Designing a minibinder against a Vibrio citrate lyase holo-[acyl-carrier protein] synthase

Our target is citrate lyase holo-[acyl-carrier protein] synthase from Vibrio, or possibly one domain of it. The site spans a helix, a neighbouring strand and the loop between them, with nonpolar side chains flanked by charged ones.

The target sequence: MHSGPKVSLQQLLDCKEQRAFRQREWISIHSLPLISLSINMVGNIKRNELSSRAFHAGYKAIIDDCLSVDLPIVAVEKTVSATGYEALLAVNSSSYSDLKYAMVNIEDTHPLGRLLDIDVIDLNGKPISRDTLNLPRRRCFVCQQEAKICARNRSHSLHELLNKMTEIIHESYPNV

Our starting binder, 65 residues long: MELTKEEKLADLREEIVDTEEALVRAKRALAKDPDSDSKQPELQIATFEVRLVELGKEIIEVEAQ

Folding the sequences together gives this model.
Amino acid sequence: MHSGPKVSLQQLLDCKEQRAFRQREWISIHSLPLISLSINMVGNIKRNELSSRAFHAGYKAIIDDCLSVDLPIVAVEKTVSATGYEALLAVNSSSYSDLKYAMVNIEDTHPLGRLLDIDVIDLNGKPISRDTLNLPRRRCFVCQQEAKICARNRSHSLHELLNKMTEIIHESYPNV
Amino acid sequence: MELTKEEKLADLREEIVDTEEALVRAKRALAKDPDSDSKQPELQIATFEVRLVELGKEIIEVEAQ
Repeated sequence: MHSGPKVSLQQLLDCKEQRAFRQREWISIHSLPLISLSINMVGNIKRNELSSRAFHAGYKAIIDDCLSVDLPIVAVEKTVSATGYEALLAVNSSSYSDLKYAMVNIEDTHPLGRLLDIDVIDLNGKPISRDTLNLPRRRCFVCQQEAKICARNRSHSLHELLNKMTEIIHESYPNV
Repeated sequence: MELTKEEKLADLREEIVDTEEALVRAKRALAKDPDSDSKQPELQIATFEVRLVELGKEIIEVEAQ
């Protein structure tokens, strides 16, 4: 289901500013790299059943992967608002590249991974880019083009994108 | 637009469930290899036990609103 509160551009900009502020606070407190989870939700409705299901799957995947590859999680926080679902995790890792590789693996291989936006934030508050590590750029979840190219060309309608998101989630959790 | 009290409580209770499930998985990992040199399962257990306490406090605060 796609229904939820509509948000304005100003609300989204304020959300990004608050996210950056919270990241700087956590870096000051923990002196550790951060994982920032958000949902790549299309349109102006960011908090809905689709984003909720994608978030919980992504949150679980991050925690389980960190457990399996010995990336100790030191602190967690979930934030829920009209602008959507977010999580912030501090991870005791000496290798930012190992952490980024693990998070990119989730984005690229998890059934819902293309719906996830998992940033690794360094001690300067800067996201580590896939390009810096020579990793492939994200793919569109409707077609196989790079997500940025697909979005710039407006290759898919909002309706088409929402239907594909629903399809991806239903195929992964059909009895929900 | 602000979440209602009921929405905030539902989100907090859902996080408690997620955190409890994460604890179960970490405890199973510890039991599976108790002699491991890795401290990750013990650290993850401690982290999420603290998070559960924080969530309990947040629920009380929201309920008092």

Every structure and outcome here is a computed prediction, untested by experiment. Mutations are always in the binder, and each mutant is built from and compared with the working design, our best so far.

1. We begin with Arg25→Leu + Arg51→Tyr. Arg25, in the binder's first helix, forms a salt bridge with target Asp64 beside Lys60; Arg51, in the second, touches target Val76. All told, this mutant is predicted to bind far more weakly. No reliable placement emerges; losing the bridge may contribute.

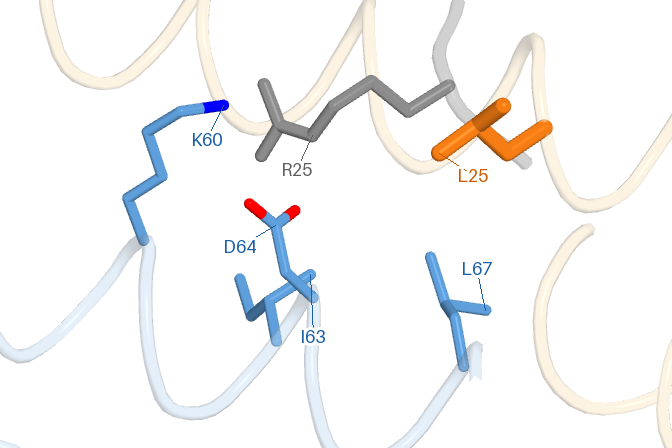
Arg25→Leu near target Lys60 and Asp64, with the old side chain gray, the new one orange and target residues blue. Only one of the repeated predictions is pictured each time, with dashes for its possible hydrogen bonds; the text follows the consensus of the predictions, so the two can differ.

2. Next comes Arg25→Lys + Leu43→Trp. Arg25 pairs with target Asp64, while Leu43, in the second helix, rests on target Pro72. As for this pair, the modelled binder ends up binding about as well as before. Lysine keeps the bridge and tryptophan also reaches target Val74, though binder Asp11 loses its bridge to target Arg47. Gains and losses may balance.

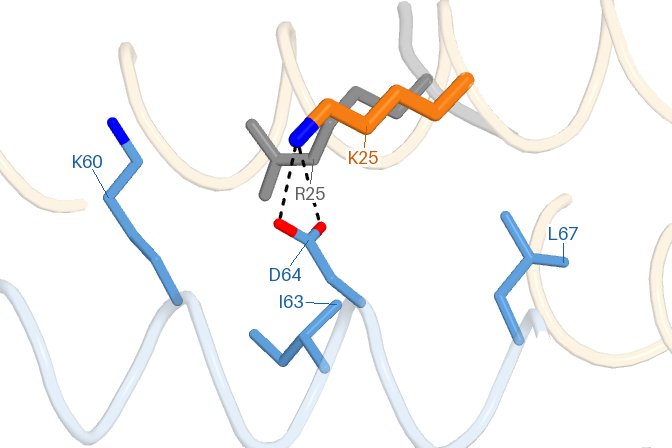
Arg25→Lys beside target Lys60 and Asp64.

3. Met1→Leu + Arg25→Ile changes the binder's tip, which grazes target Pro5, Gln11 and Ala82, and the partner of target Asp64. The prediction is that this mutant will lose affinity. Its position is uncertain, but isoleucine cannot form a salt bridge, a plausible cost.

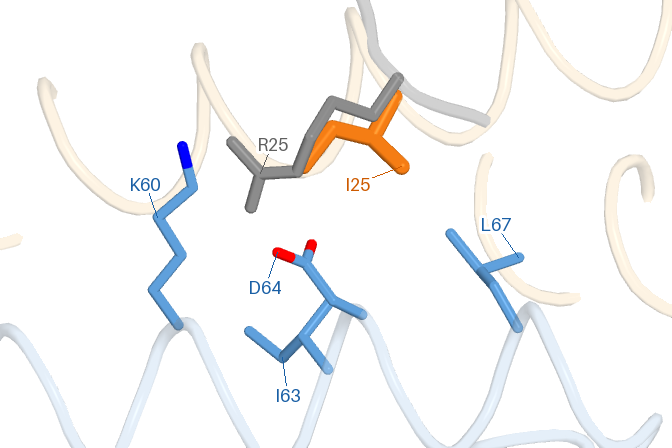
Arg25→Ile with target Lys60, Asp64 and Leu67.

4. Now consider Ala22→Leu + Leu43→Glu. Ala22, in the first helix, brushes target Ile63, and Leu43 covers target Pro72. All told, computed binding is far weaker. Without a dependable structure, we can only suspect crowding by leucine or an unwelcome charge against proline.

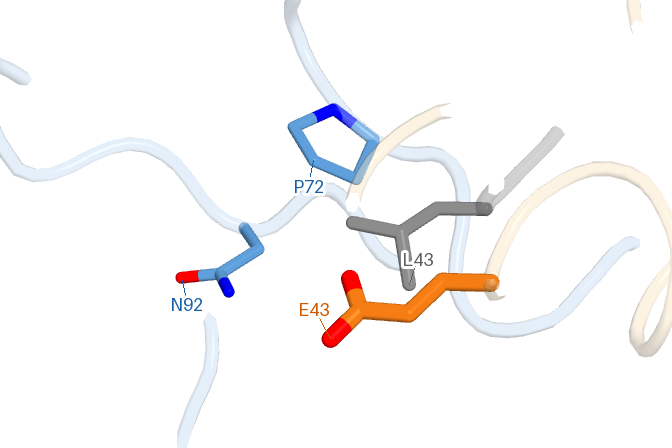
Leu43→Glu near target Pro72 and Asn92.

5. Asp11→Phe + Glu15→Asp alters the first helix, where Asp11 bridges to target Arg47 and touches Val80, and Glu15 lies against target Lys78. Here the modelled binder ends up binding far better, and becomes the working design. Phe11 nestles against target Lys78, Thr79, Val80 and Tyr85, while Asp15 bridges to Lys78. Binder Arg51 also gains a hydrogen bond to the backbone of target Val76. Burying the ring and pairing the charges could both help; we cannot separate them.

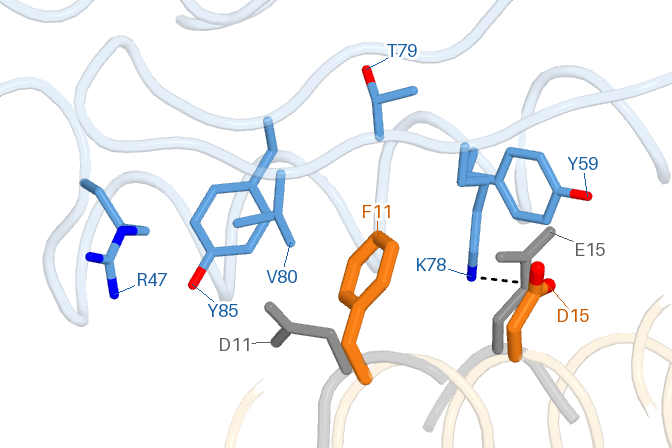
Asp11→Phe + Glu15→Asp among target Arg47, Lys78, Val80 and Tyr85.

6. In the second helix we have Gln44→Ser + Phe48→Val. Gln44 hydrogen-bonds to the backbone of target Ile63, and Phe48 contacts target Ile63 and Val76. This mutant is expected to lose a great deal of affinity. It has no clear placement; the shorter side chains may leave the interface's centre underfilled.

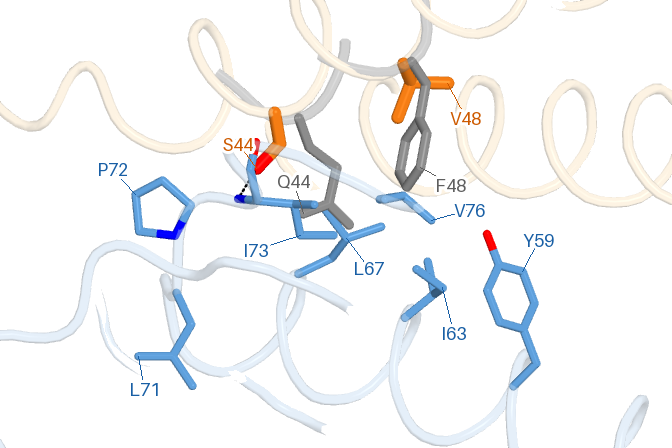
Gln44→Ser + Phe48→Val facing target Ile63, Leu67, Ile73 and Val76.

7. Take Asp18→Gly + Phe48→His. Asp18, in the first helix, now bridges to target Lys78, while Phe48 lies on target Ile63 and Val76. All told, predicted binding is far weaker. The geometry is unresolved, but glycine removes a charge and may loosen the helix, and polar histidine may suit the nonpolar patch poorly.

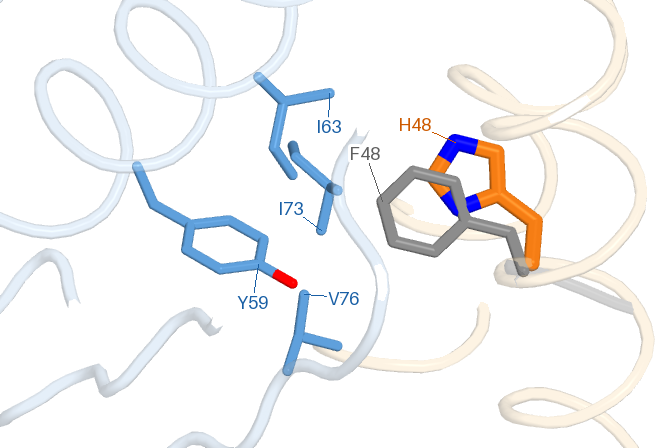
Phe48→His, overlaid on the earlier design's pose, near target Tyr59, Ile63, Ile73 and Val76.

8. Asp18→Glu + Ser38→Asn lengthens the acid paired with target Lys78 and replaces a loop serine hydrogen-bonded to target Asp70. As for these mutations, predicted binding ends up about the same. Glu18 keeps the bridge and hydrogen-bonds to target His56, while Asn38 loses the serine's bond, so the effects may cancel.

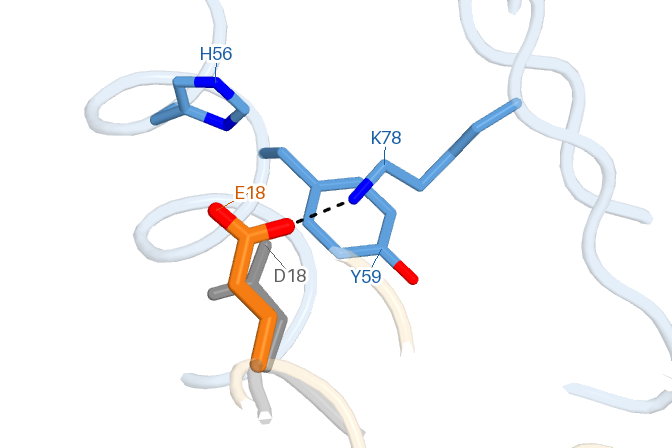
Asp18→Glu with target His56, Tyr59 and Lys78.

9. Asp18→Glu + Gln40→Ser again changes the partner of target Lys78. Gln40, early in the second helix, hydrogen-bonds to the backbone of target Cys66 and Leu71. This mutant is predicted to gain affinity, and we carry both mutations forward. Glu18 keeps its bridge and touches target His56. Ser40 retains the Leu71 bond and bonds to target Asp70, as does the backbone of binder Lys39. Serine may fit this loop more closely, though neither mutation is tested alone.

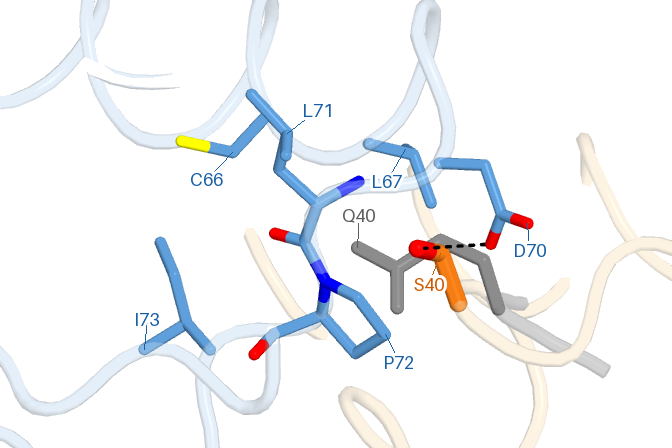
Gln40→Ser beside target Cys66, Asp70, Leu71 and Pro72.

10. Lys32→Ala + Glu54→Gln changes a residue in each helix, neither in lasting contact with the target. All told, modelled binding is essentially unchanged. The replacements also stay off the interface, which probably explains why.

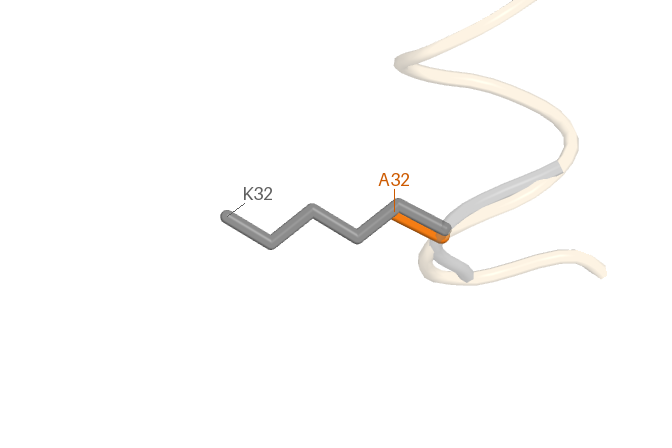
Lys32→Ala, with no target residue near enough to draw.

11. Glu7→Lys + Asp15→Ser replaces first-helix acids, one skimming target Arg47, the other bridging to target Lys78. With this pair, the binder ends up binding worse in the prediction. Lys7 puts positive charge near Arg47, and Ser15 offers Lys78 only a hydrogen bond. Poorer charge matching is the likely cause.

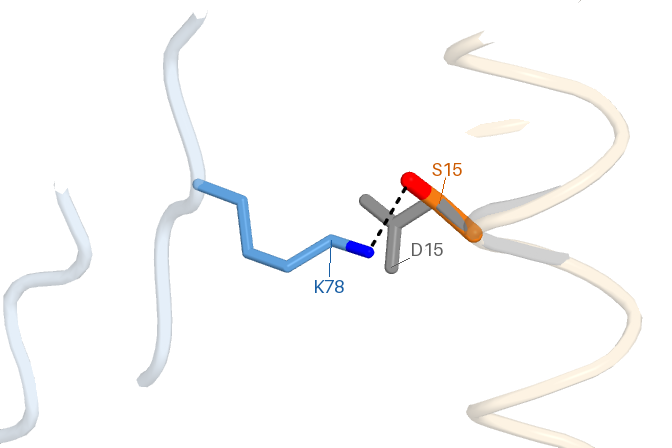
Asp15→Ser next to target Lys78.

12. We turn to Glu18→Asp + Ala22→Tyr. Glu18 contacts target His56 and Lys78; Ala22 just reaches target Ile63. The mutant is expected to lose affinity heavily. Asp18 keeps the bridge but leaves His56, Tyr22 presses on Ile63, and binder Ala29 and Lys39 lose contacts with target Leu67 and Asp70, respectively. Perhaps the bulky ring displaces the binder.

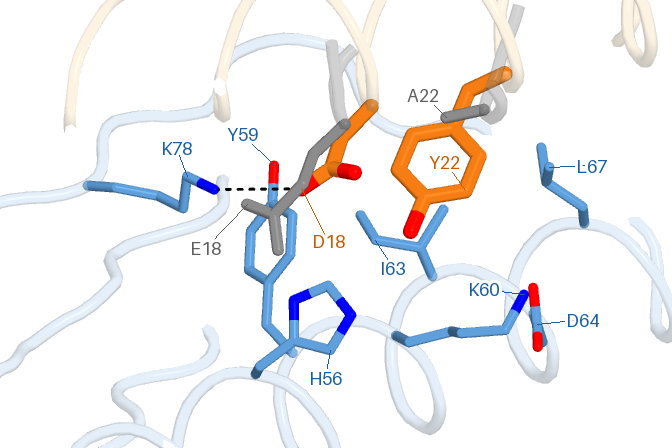
Glu18→Asp + Ala22→Tyr with target His56, Ile63 and Lys78.

13. In Arg25→Ile + Ala26→Val, the old arginine pairs with target Asp64 and its neighbour lightly touches target Leu67. All told, this mutant is computed to bind far more weakly. Both replacements contact Leu67, but the bridge disappears and binder Ala29 loses its own Leu67 contact. The new nonpolar packing apparently cannot compensate.

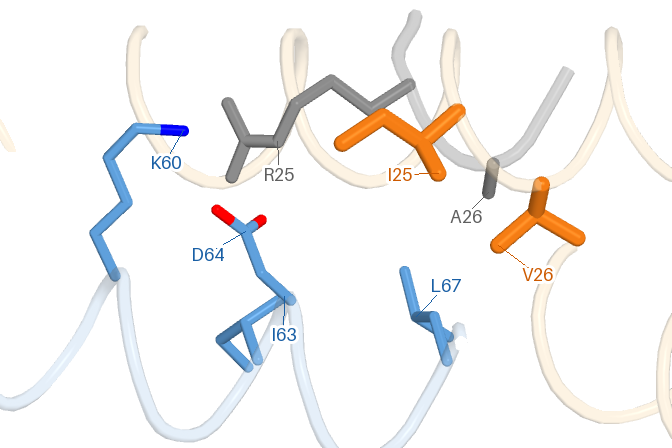
Arg25→Ile + Ala26→Val opposite target Asp64 and Leu67.

14. Arg25→Lys + Thr47→Trp changes the partner of target Asp64 and a second-helix threonine hydrogen-bonded to the backbone of target Ile73 and Val74. As for this combination, predicted binding ends up far worse. Lys25 keeps the bridge; Trp47 touches Val74 without those bonds. Since lysine is tolerated in mutant 2, suspicion falls on tryptophan, although neither mutation is isolated.

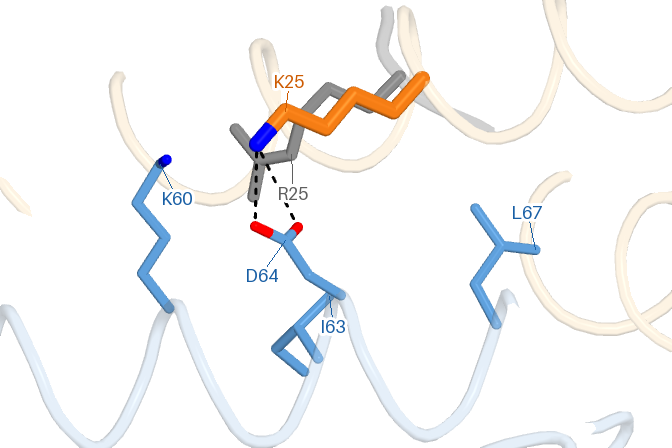
Arg25→Lys near target Lys60, Ile63 and Asp64.

15. Asp15→Gln + Ala26→Phe replaces an acid bridging to target Lys78 and an alanine grazing target Leu67. This mutant is predicted to roughly keep the working design's affinity. Gln15 touches Lys78 without a salt bridge, while Phe26 spreads over target Ile63 and Leu67. Added packing may offset the lost charge pair.

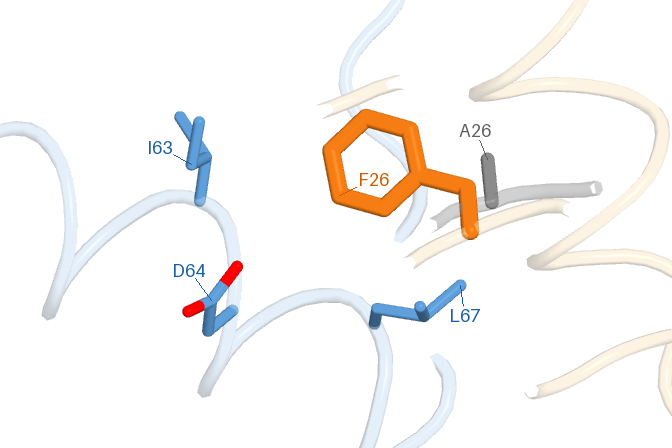
Ala26→Phe with target Ile63, Asp64 and Leu67.

16. Now take Glu18→Asp + Arg51→His. Glu18 meets target His56 and Lys78, and Arg51 touches target Val76 and bonds to its backbone. All told, computed binding is about the same. Asp18 keeps the bridge and His51 still rests on Val76, suggesting that the lost His56 contact and backbone bond are dispensable here.

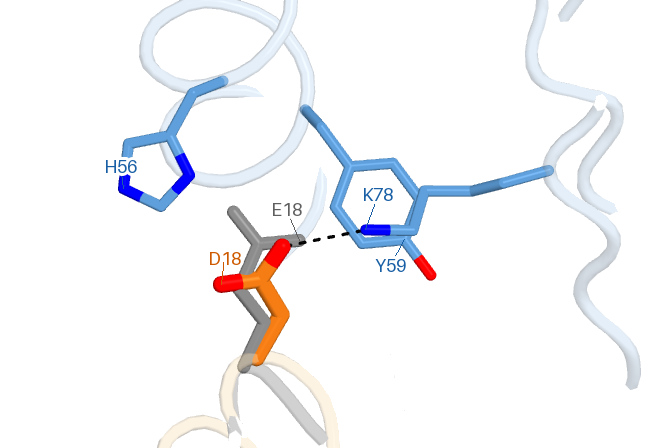
Glu18→Asp beside target His56, Tyr59 and Lys78.

17. Phe11→Thr + Arg51→Asn changes the ring against target Lys78, Thr79, Val80 and Tyr85, and the arginine on target Val76. Here the modelled binder ends up binding worse. Thr11 retains only Val80, and Asn51 hardly reaches Val76, so reduced packing along the strand is a likely reason.

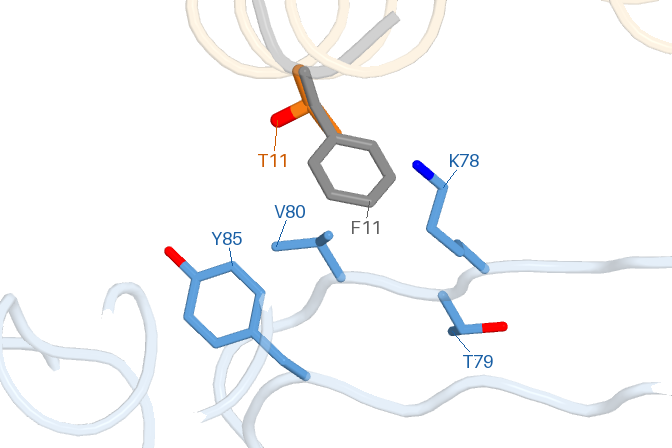
Phe11→Thr among target Lys78, Thr79, Val80 and Tyr85.

The best design overall is mutant 9, carrying Asp11→Phe + Glu15→Asp + Asp18→Glu + Gln40→Ser. It is predicted to bind far better than the start, with a confidently modelled interface.

Its sequence: MELTKEEKLAFLREDIVETEEALVRAKRALAKDPDSDSKSPELQIATFEVRLVELGKEIIEVEAQ

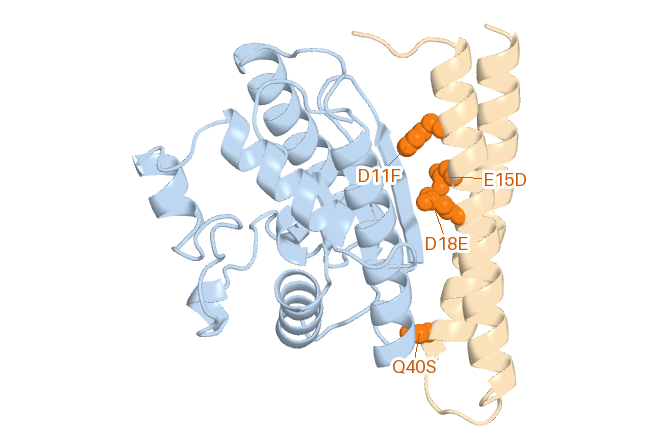
The whole final complex, with the target pale blue, the binder pale orange and side chains that differ from the start as orange spheres.

So what does this target want? Remembering that mutations always come in pairs here, the predictions favor an aromatic ring at binder position 11, against target Val80 and Tyr85, and acids at 15 and 18 around target Lys78. They favor arginine or lysine at binder position 25, facing target Asp64, and small hydrogen-bonding residues at 38 and 40, beside target Asp70. In the second helix, they support keeping nonpolar side chains at 43 and 48, Gln44 and Thr47 for bonds to the target backbone, and a residue at 51 that reaches target Val76.

They disfavor combinations that put bulk at binder positions 22 or 47, a nonpolar residue at 25, an acid at 43 or a positive charge at 7, as well as those that shrink the side chains at 11, 44 or 48.